Designing a minibinder against ribosome-binding factor A

Ribosome-binding factor A is a small bacterial protein that helps the small ribosomal subunit mature, and the version used here came from a Pseudomonadota bacterium. The site spanned helices, strands and loops, with exposed hydrophobic side chains set among charged ones.

Target sequence: MPSRPSGGGRLVRLESQVQRVLAELVAREVKDPRVGPLTITQVKLAPDLSIARVYYVPFGGGAGADIEEGLAAAAGFLRGEVGRRAGLRHAPKLEFIFDDSFDRAERLNALIDSANRPRES

Starting binder: QEAEELVDLVEDLFLNNPDDDVVIRISPEFDDDGNLYVFINFDDDGGGLYASFVIRFNGDDSLEERIRHVRRIYRINKLRRRERRLERRQ

The predicted pose of the binder on its target:
């Protein structure tokens, strides 16, 4: 028996494997012009493997409707390839999430700085 | 030329990582259309955690835009690795 679906360490390893597969697929195999260059930054799998939340950052930093539409159009292809390449009998549904974590932190800091800026000169 | 400078910068940025228990491998690849792919792989010998990034650059992108994107990915990766380390300590 090559593997069992148990243990927190196995889920993390599977997340890393899925991330590797998706990173290569999106970079090399998605030809939709709406999906420009982007980088996969994290994959979080639900414990039952029903959903993979796929975080990404487009080149240039901004999310847009075109990228979302292109990823949605590619989702079936990507899901099938993930299942095949990661050896999953039932591939997870892919949810693509713009990774704004760093940008949100920077924007909040700028707002805090402007609100708290001392009158020095 | 510019591709080599970009790969060197990616290596400098990622390999100046203070976390020494992670092996980082960086591999550039070009396609026929002039796009550059930079593969960044993180291998963790002891914990089984690793990450892989593929950064694709179009032939039309400026060096400054490429550097900006690399820095963003580096900082996001640093945040994600900190989160994974904290999760492992549980």
């Amino acid at each position: 028996m090559p593997s069992r679906p148990s243990g927190g360490g196995r889920l993390v390893r599977l997340e890393s494997q899925v991330q590797r597969v998706l990173a290569e697929l999106v970079a090399r195999e998605v030809k939709d012009p709406r999906v420009g260059p982007l980088t996969i930054t994290q994959v979080k799998l639900a414990p039952d493997l029903s959903i993979a939340r796929v975080y990404y950052v487009p080149f240039g930093g901004g999310a847009g409707a075109d990228i979302e539409e292109g990823l949605a159009a590619a989702a079936g292809f990507l899901r099938g390839e993930v299942g095949r390449r990661a050896g999953l009998r039932h591939a997870p549904k892919l949810e693509f999430i713009f990774d704004d974590s760093f940008d949100r932190a920077e924007r909040l800091n700028a707002l805090i700085d402007s609100a708290n800026r001392p009158r020095e000169s | 030329q510019e591709a080599e400078e970009l790969v060197d910068l990616v290596e400098d940025l990622f390999l100046n990582n203070p976390d020494d228990d992670v092996v980082i491998r960086i591999s550039p690849e070009f396609d026929d259309d002039g796009n550059l792919y930079v593969f960044i792989n993180f291998d963790d010998d002891g914990g089984g955690l690793y990450a892989s990034f593929v950064i694709r650059f179009n032939g039309d992108d400026s060096l400054e835009e490429r550097i900006r994107h690399v820095r963003r990915i580096y900082r996001i990766n640093k945040l994600r690795r900190r989160e994974r380390r904290l999760e492992r300590r549980q």

All structures and outcomes were computed rather than measured, with effects on binding judged from models of the complex.

In the starting model, the 90-residue binder laid its third strand against the target helix carrying S16, Q19, R20, A23 and A27. Its second helix ran past the target's F59, V57, T39, T41 and F102. Each trial mutated the parent sequence, the best design so far, and was compared with it.

Trial 1, I76->T + R80->K, scored below the parent sequence. Both positions lay in the binder's second helix. Isoleucine had packed against the target's T41, D99 and F102, whereas threonine reached only T41. Lysine kept arginine's hydrogen bond to target Q42 and salt bridge to D99 but lost its packing on Q42. Thinner packing was a plausible cause.

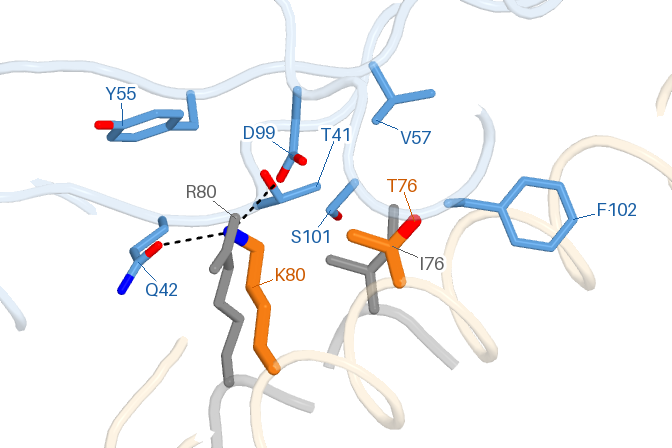
R80->K and I76->T near target T41, Q42, D99 and F102, with old side chains in gray, new ones in orange and target residues in blue. Dashes in these pictures mark polar contacts in a single prediction; only those that persist from model to model count as bonds in the text.

Trial 2 combined D61->V + R75->P, and the predicted effect was negative. Valine in the binder's loop still touched target F59, and proline still touched F102, but binder F57 and E65 came away from F59. Proline lacks the amide hydrogen that a helix relies on, so it may have strained the second helix.

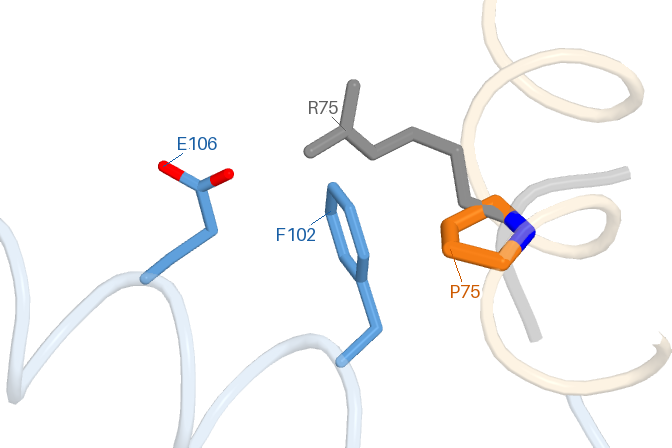
R75->P beside target F102 and E106.

In trial 3, R72->H + I76->W + R80->H scored below the parent. Binder position 72 gave up packing on target V57 and a salt bridge to D103 for contact with F102. Tryptophan lay against target T41 and Q42, leaving D99 and F102, and H80 found no steady partner. The bulky indole may have crowded this histidine, one helical turn away.

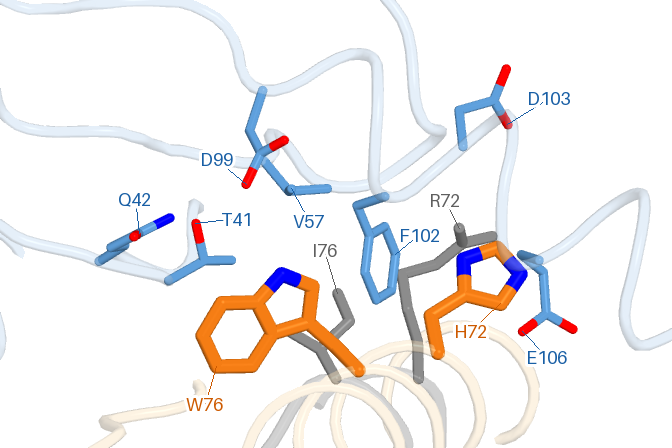
I76->W and R72->H among target T41, Q42, V57, F102 and D103.

For trial 4, A51->E + I76->F + E87->L, the predicted effect was strongly negative. Binder A51, in the third strand, had only grazed target Q19, while I76 had packed around T41 and E87 had formed a salt bridge with K44. The variant could not be placed reliably on the target, so contacts could not show which change mattered.

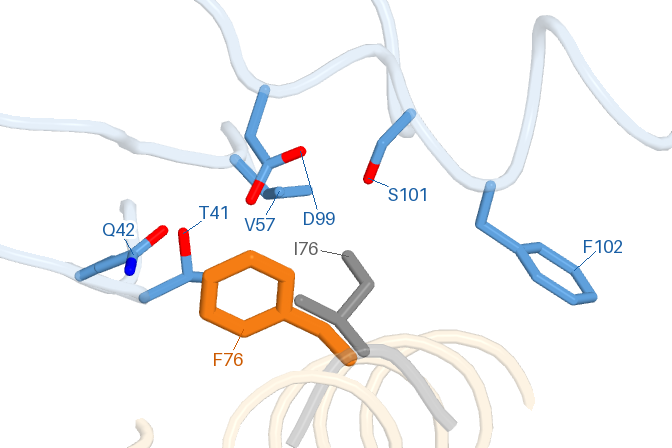
I76->F near target T41, D99 and F102, with the variant laid onto the parent's pose.

Trial 5, D43->E + D61->W + E87->D, scored below the parent. Tryptophan covered target F59 and reached G60, but binder F57 lost its hold on F59. Aspartate at 87, shorter than glutamate, no longer bridged to target K44, and position 43 in the second strand lost a marginal touch on R20. The larger loop contact apparently did not offset these losses.

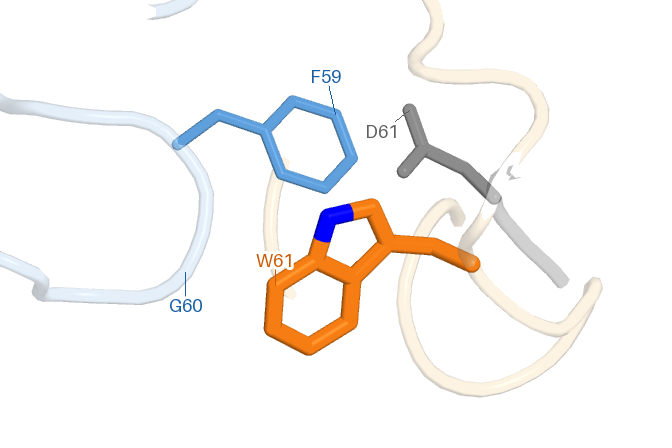
D61->W beside target F59 and G60.

With R56->V + I76->T + R84->W, trial 6 scored far below the parent. It replaced binder side chains that had packed on target P37, filled the space by T41 and F102, and paired with E15, respectively. No dependable model of the complex emerged. I76->T had done less harm in the company of R80->K, which suggested that the other mutations contributed.

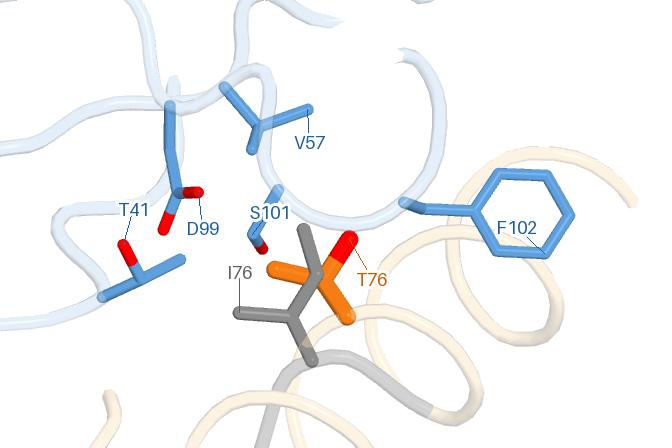
I76->T near target T41, D99 and F102.

Trial 7, R80->H + R89->A, scored above the parent. Histidine traded arginine's salt bridge to target D99 for a hydrogen bond, gave up the hydrogen bond to Q42, and packed on both T41 and Q42. Elsewhere, binder F39 gained target E24 while binder F57 left F59. Position 89 had no steady contact before or after, making the compact ring at 80 the likelier, though unproven, explanation. Unlike in trial 3, it had I76 for a neighbor. Both mutations entered the parent sequence.

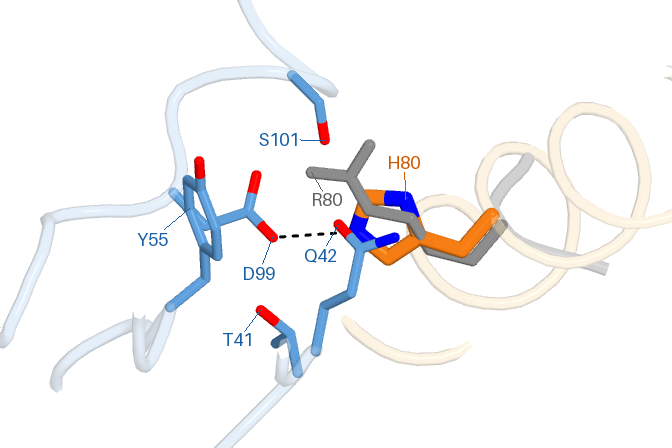
R80->H beside target T41, Q42 and D99.

The predicted effect of trial 8, A51->S + F53->Y, was neutral. Each mutation added a hydroxyl to the binder's third strand. Serine brushed target S16 and Q19, where alanine had brushed S16, and tyrosine packed on T41 as phenylalanine had. Neither hydroxyl formed a hydrogen bond to the target, and the parent was kept.

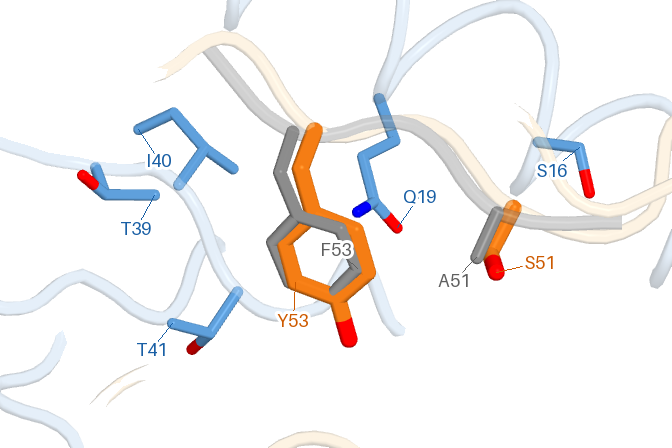
F53->Y and A51->S near target S16, Q19, T39 and T41.

In trial 9, R66->V + L79->R + H80->S had a negative predicted effect. Valine kept the contact with target F59, and arginine at 79 made a hydrogen bond to S101, which leucine had only skimmed. Serine, however, scarcely reached target Q42 and lost histidine's contacts with T41 and D99. It was probably too small for this position.

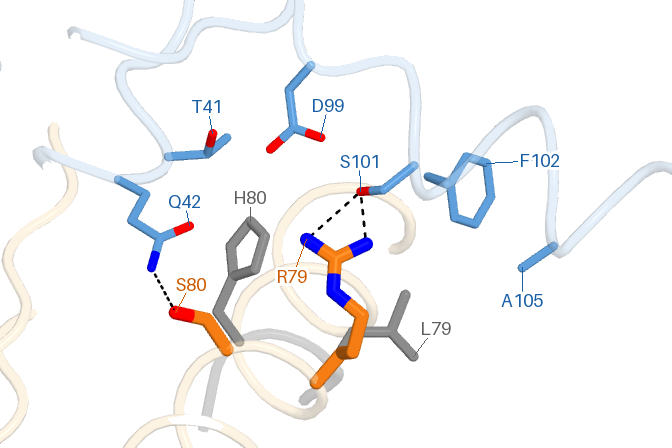
H80->S and L79->R near target T41, Q42, D99 and S101.

Trial 10, D61->Y + R75->M + L79->A, scored below the parent. Tyrosine added target P37 to the F59 contact, methionine stayed on F102, and binder V54 gained a backbone hydrogen bond to T39. Against this, alanine lost leucine's light contact with the target's S101, F102 and A105, and binder H80 slipped off T41. This mixed picture did not clearly explain the decline.

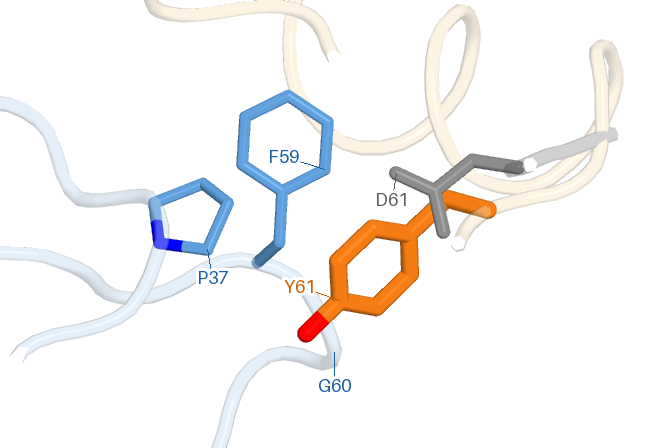
D61->Y beside target P37, F59 and G60.

The mutations of trial 11, F39->N + R56->M + H69->L, scored far below the parent. Binder F39, in the second strand, had lain against target E24 and R28, and asparagine held neither. Methionine packed on target P37 but could not repeat arginine's hydrogen bond to the A27 backbone. Leucine kept target F59 while losing V57 and the hydrogen bond to T39. Weakening several anchors at once probably accounted for the large drop.

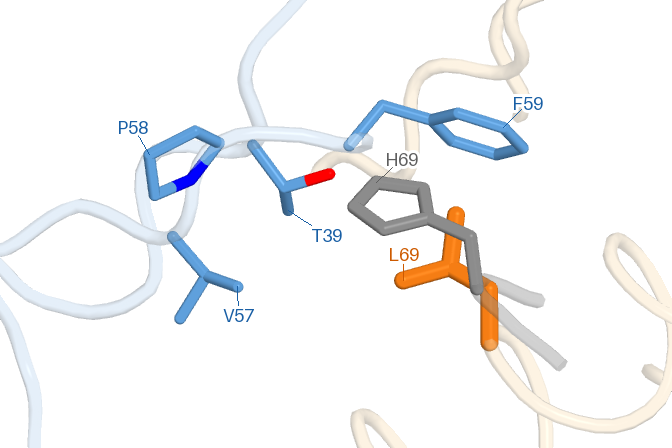
H69->L near target T39, V57 and F59.

Trial 12 tested E29->K + E65->Q, with a negative predicted effect. Binder E29, in the first strand, had formed a salt bridge with target R28, which lysine hardly touched. Glutamine at 65 packed on target F59 as glutamate had. Reversing the charge opposite an arginine was the more obvious liability.

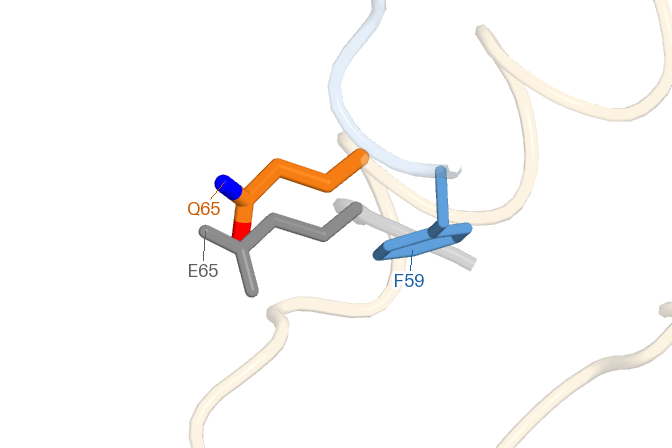
E65->Q beside target F59.

In trial 13, F39->K + R66->E + I73->M scored far below the parent. Lysine formed a salt bridge with target E24 but brought its positive charge close to R28, where phenylalanine had packed against both without repulsion. Glutamate stayed on target F59, while methionine kept T39 and exchanged V57 for T41. The charge conflict and the lost hydrophobic contact could both have contributed.

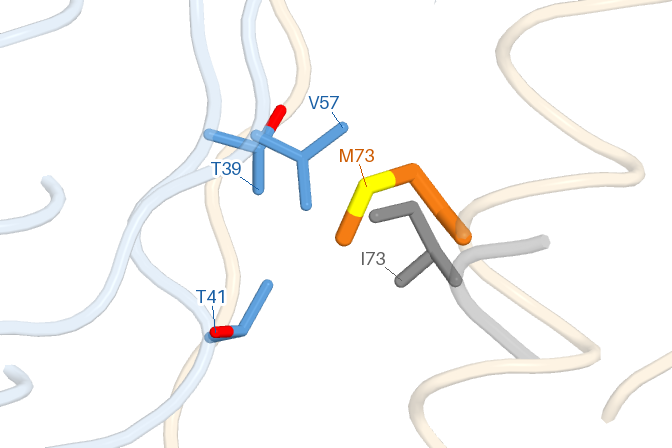
I73->M among target T39, T41 and V57.

For trial 14, L49->E + N58->E + H69->Y, the predicted effect was positive. Glutamate at binder loop position 49 kept leucine's packing on target R20, adding a salt bridge to it and a backbone hydrogen bond to S16. E58, in another loop, settled onto target P37, which asparagine had only grazed. Tyrosine preserved histidine's contacts with target T39, V57 and F59, and also reached P58 and hydrogen-bonded to the backbone of T39 and V57. Its longer ring and terminal hydroxyl seemed suited to this greasy patch edged with polar backbone, although no mutation was tested alone. All three were carried into the parent sequence.

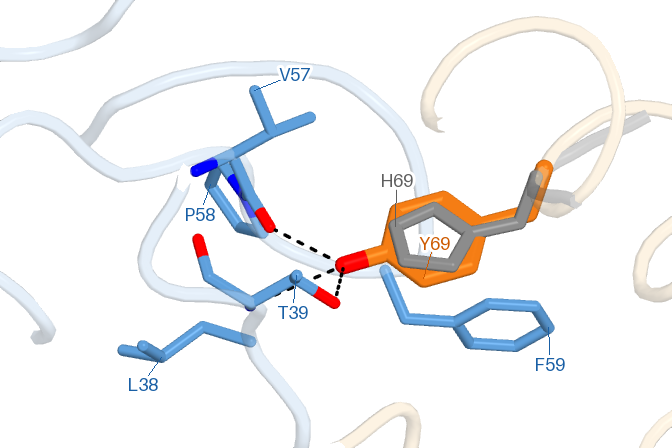
H69->Y among target L38, T39, V57, P58 and F59.

Trial 15, Y37->I + R66->Q + R75->V, scored below the parent. Isoleucine in the binder's second strand made only glancing contact with target A27, which tyrosine had covered. Glutamine and valine kept target F59 and F102, respectively, but binder V54, R56 and F57 all lost packing. Despite gains by binder I76 and L79, the strand side of the interface appeared to loosen.

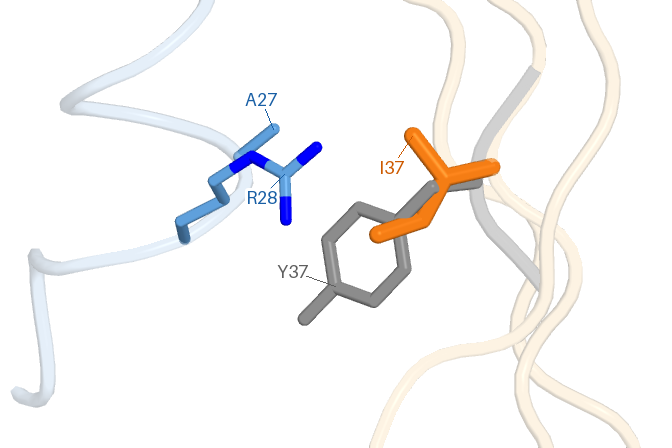
Y37->I beside target A27 and R28.

The predicted effect of trial 16, G46->D + D61->S + I73->L, was negative. Binder loop position 46 stayed clear of the target, serine still touched target F59, and leucine met T39 and V57 just as isoleucine had. Around target F59, binder E58 moved in while F57 and E65 withdrew. These shifts offered no clear explanation.

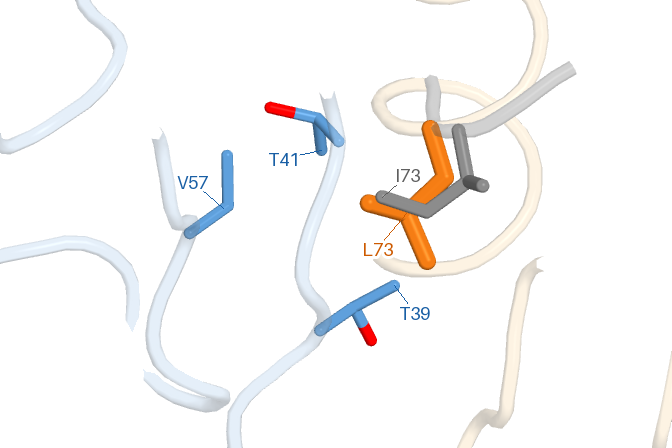
I73->L near target T39, T41 and V57.

Trial 17, F53->Y + R75->V + R88->Q, scored below the parent. Tyrosine added target T39 to its T41 contact, valine remained on F102, and position 88 made no steady contact either way. Binder R72, however, lost its salt bridge to target D103, and V54 left E24. Since F53->Y had been part of a neutral trial and R75->V of a negative one, suspicion fell mainly on the valine, a poor helix former.

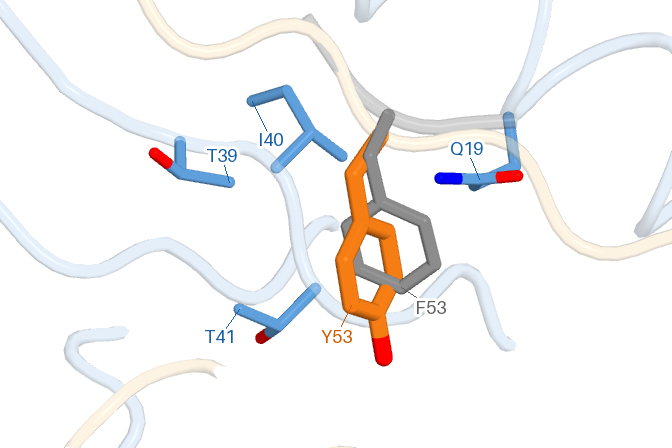
F53->Y near target Q19, T39 and T41.

The best design was the one from trial 14, carrying L49->E + N58->E + H69->Y + R80->H + R89->A. It scored far above the starting binder, and its interface was predicted with confidence.

Final binder: QEAEELVDLVEDLFLNNPDDDVVIRISPEFDDDGNLYVFINFDDDGGGEYASFVIRFEGDDSLEERIRYVRRIYRINKLHRRERRLERAQ

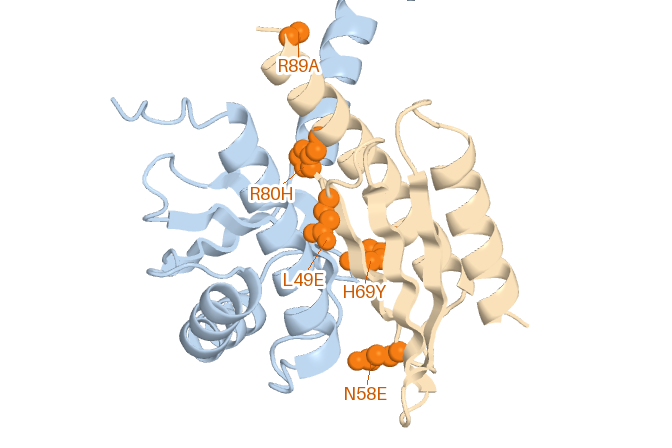
The final complex, with the target in pale blue, the binder in pale orange and side chains that differ from the start as orange spheres.

Since the mutations came in groups, preferences at single positions remained inferences. Along the binder's second helix, the predictions favored tyrosine at 69, to pack on target V57, P58 and F59 and hydrogen-bond to the nearby backbone. They favored isoleucine at 73 and 76 over the target's T39, V57, T41 and F102, histidine at 80 by Q42 and D99, and arginines at 72 and 84 opposite D103 and E15. On the strand side, they favored aromatic rings at binder 37 and 39 against target A27, E24 and R28, and glutamates at 29 and 49 facing R28 and R20. Binder residues 49, 50 and 52 supplied backbone hydrogen bonds to target S16 and Q19.

The predictions disfavored positive charge near target R28, threonine or bulky aromatics at binder 76, and small side chains at 39 or 80. Every variant that replaced binder D61, R66 or R75 also scored below its parent, even when the new residue kept its contact with target F59 or F102.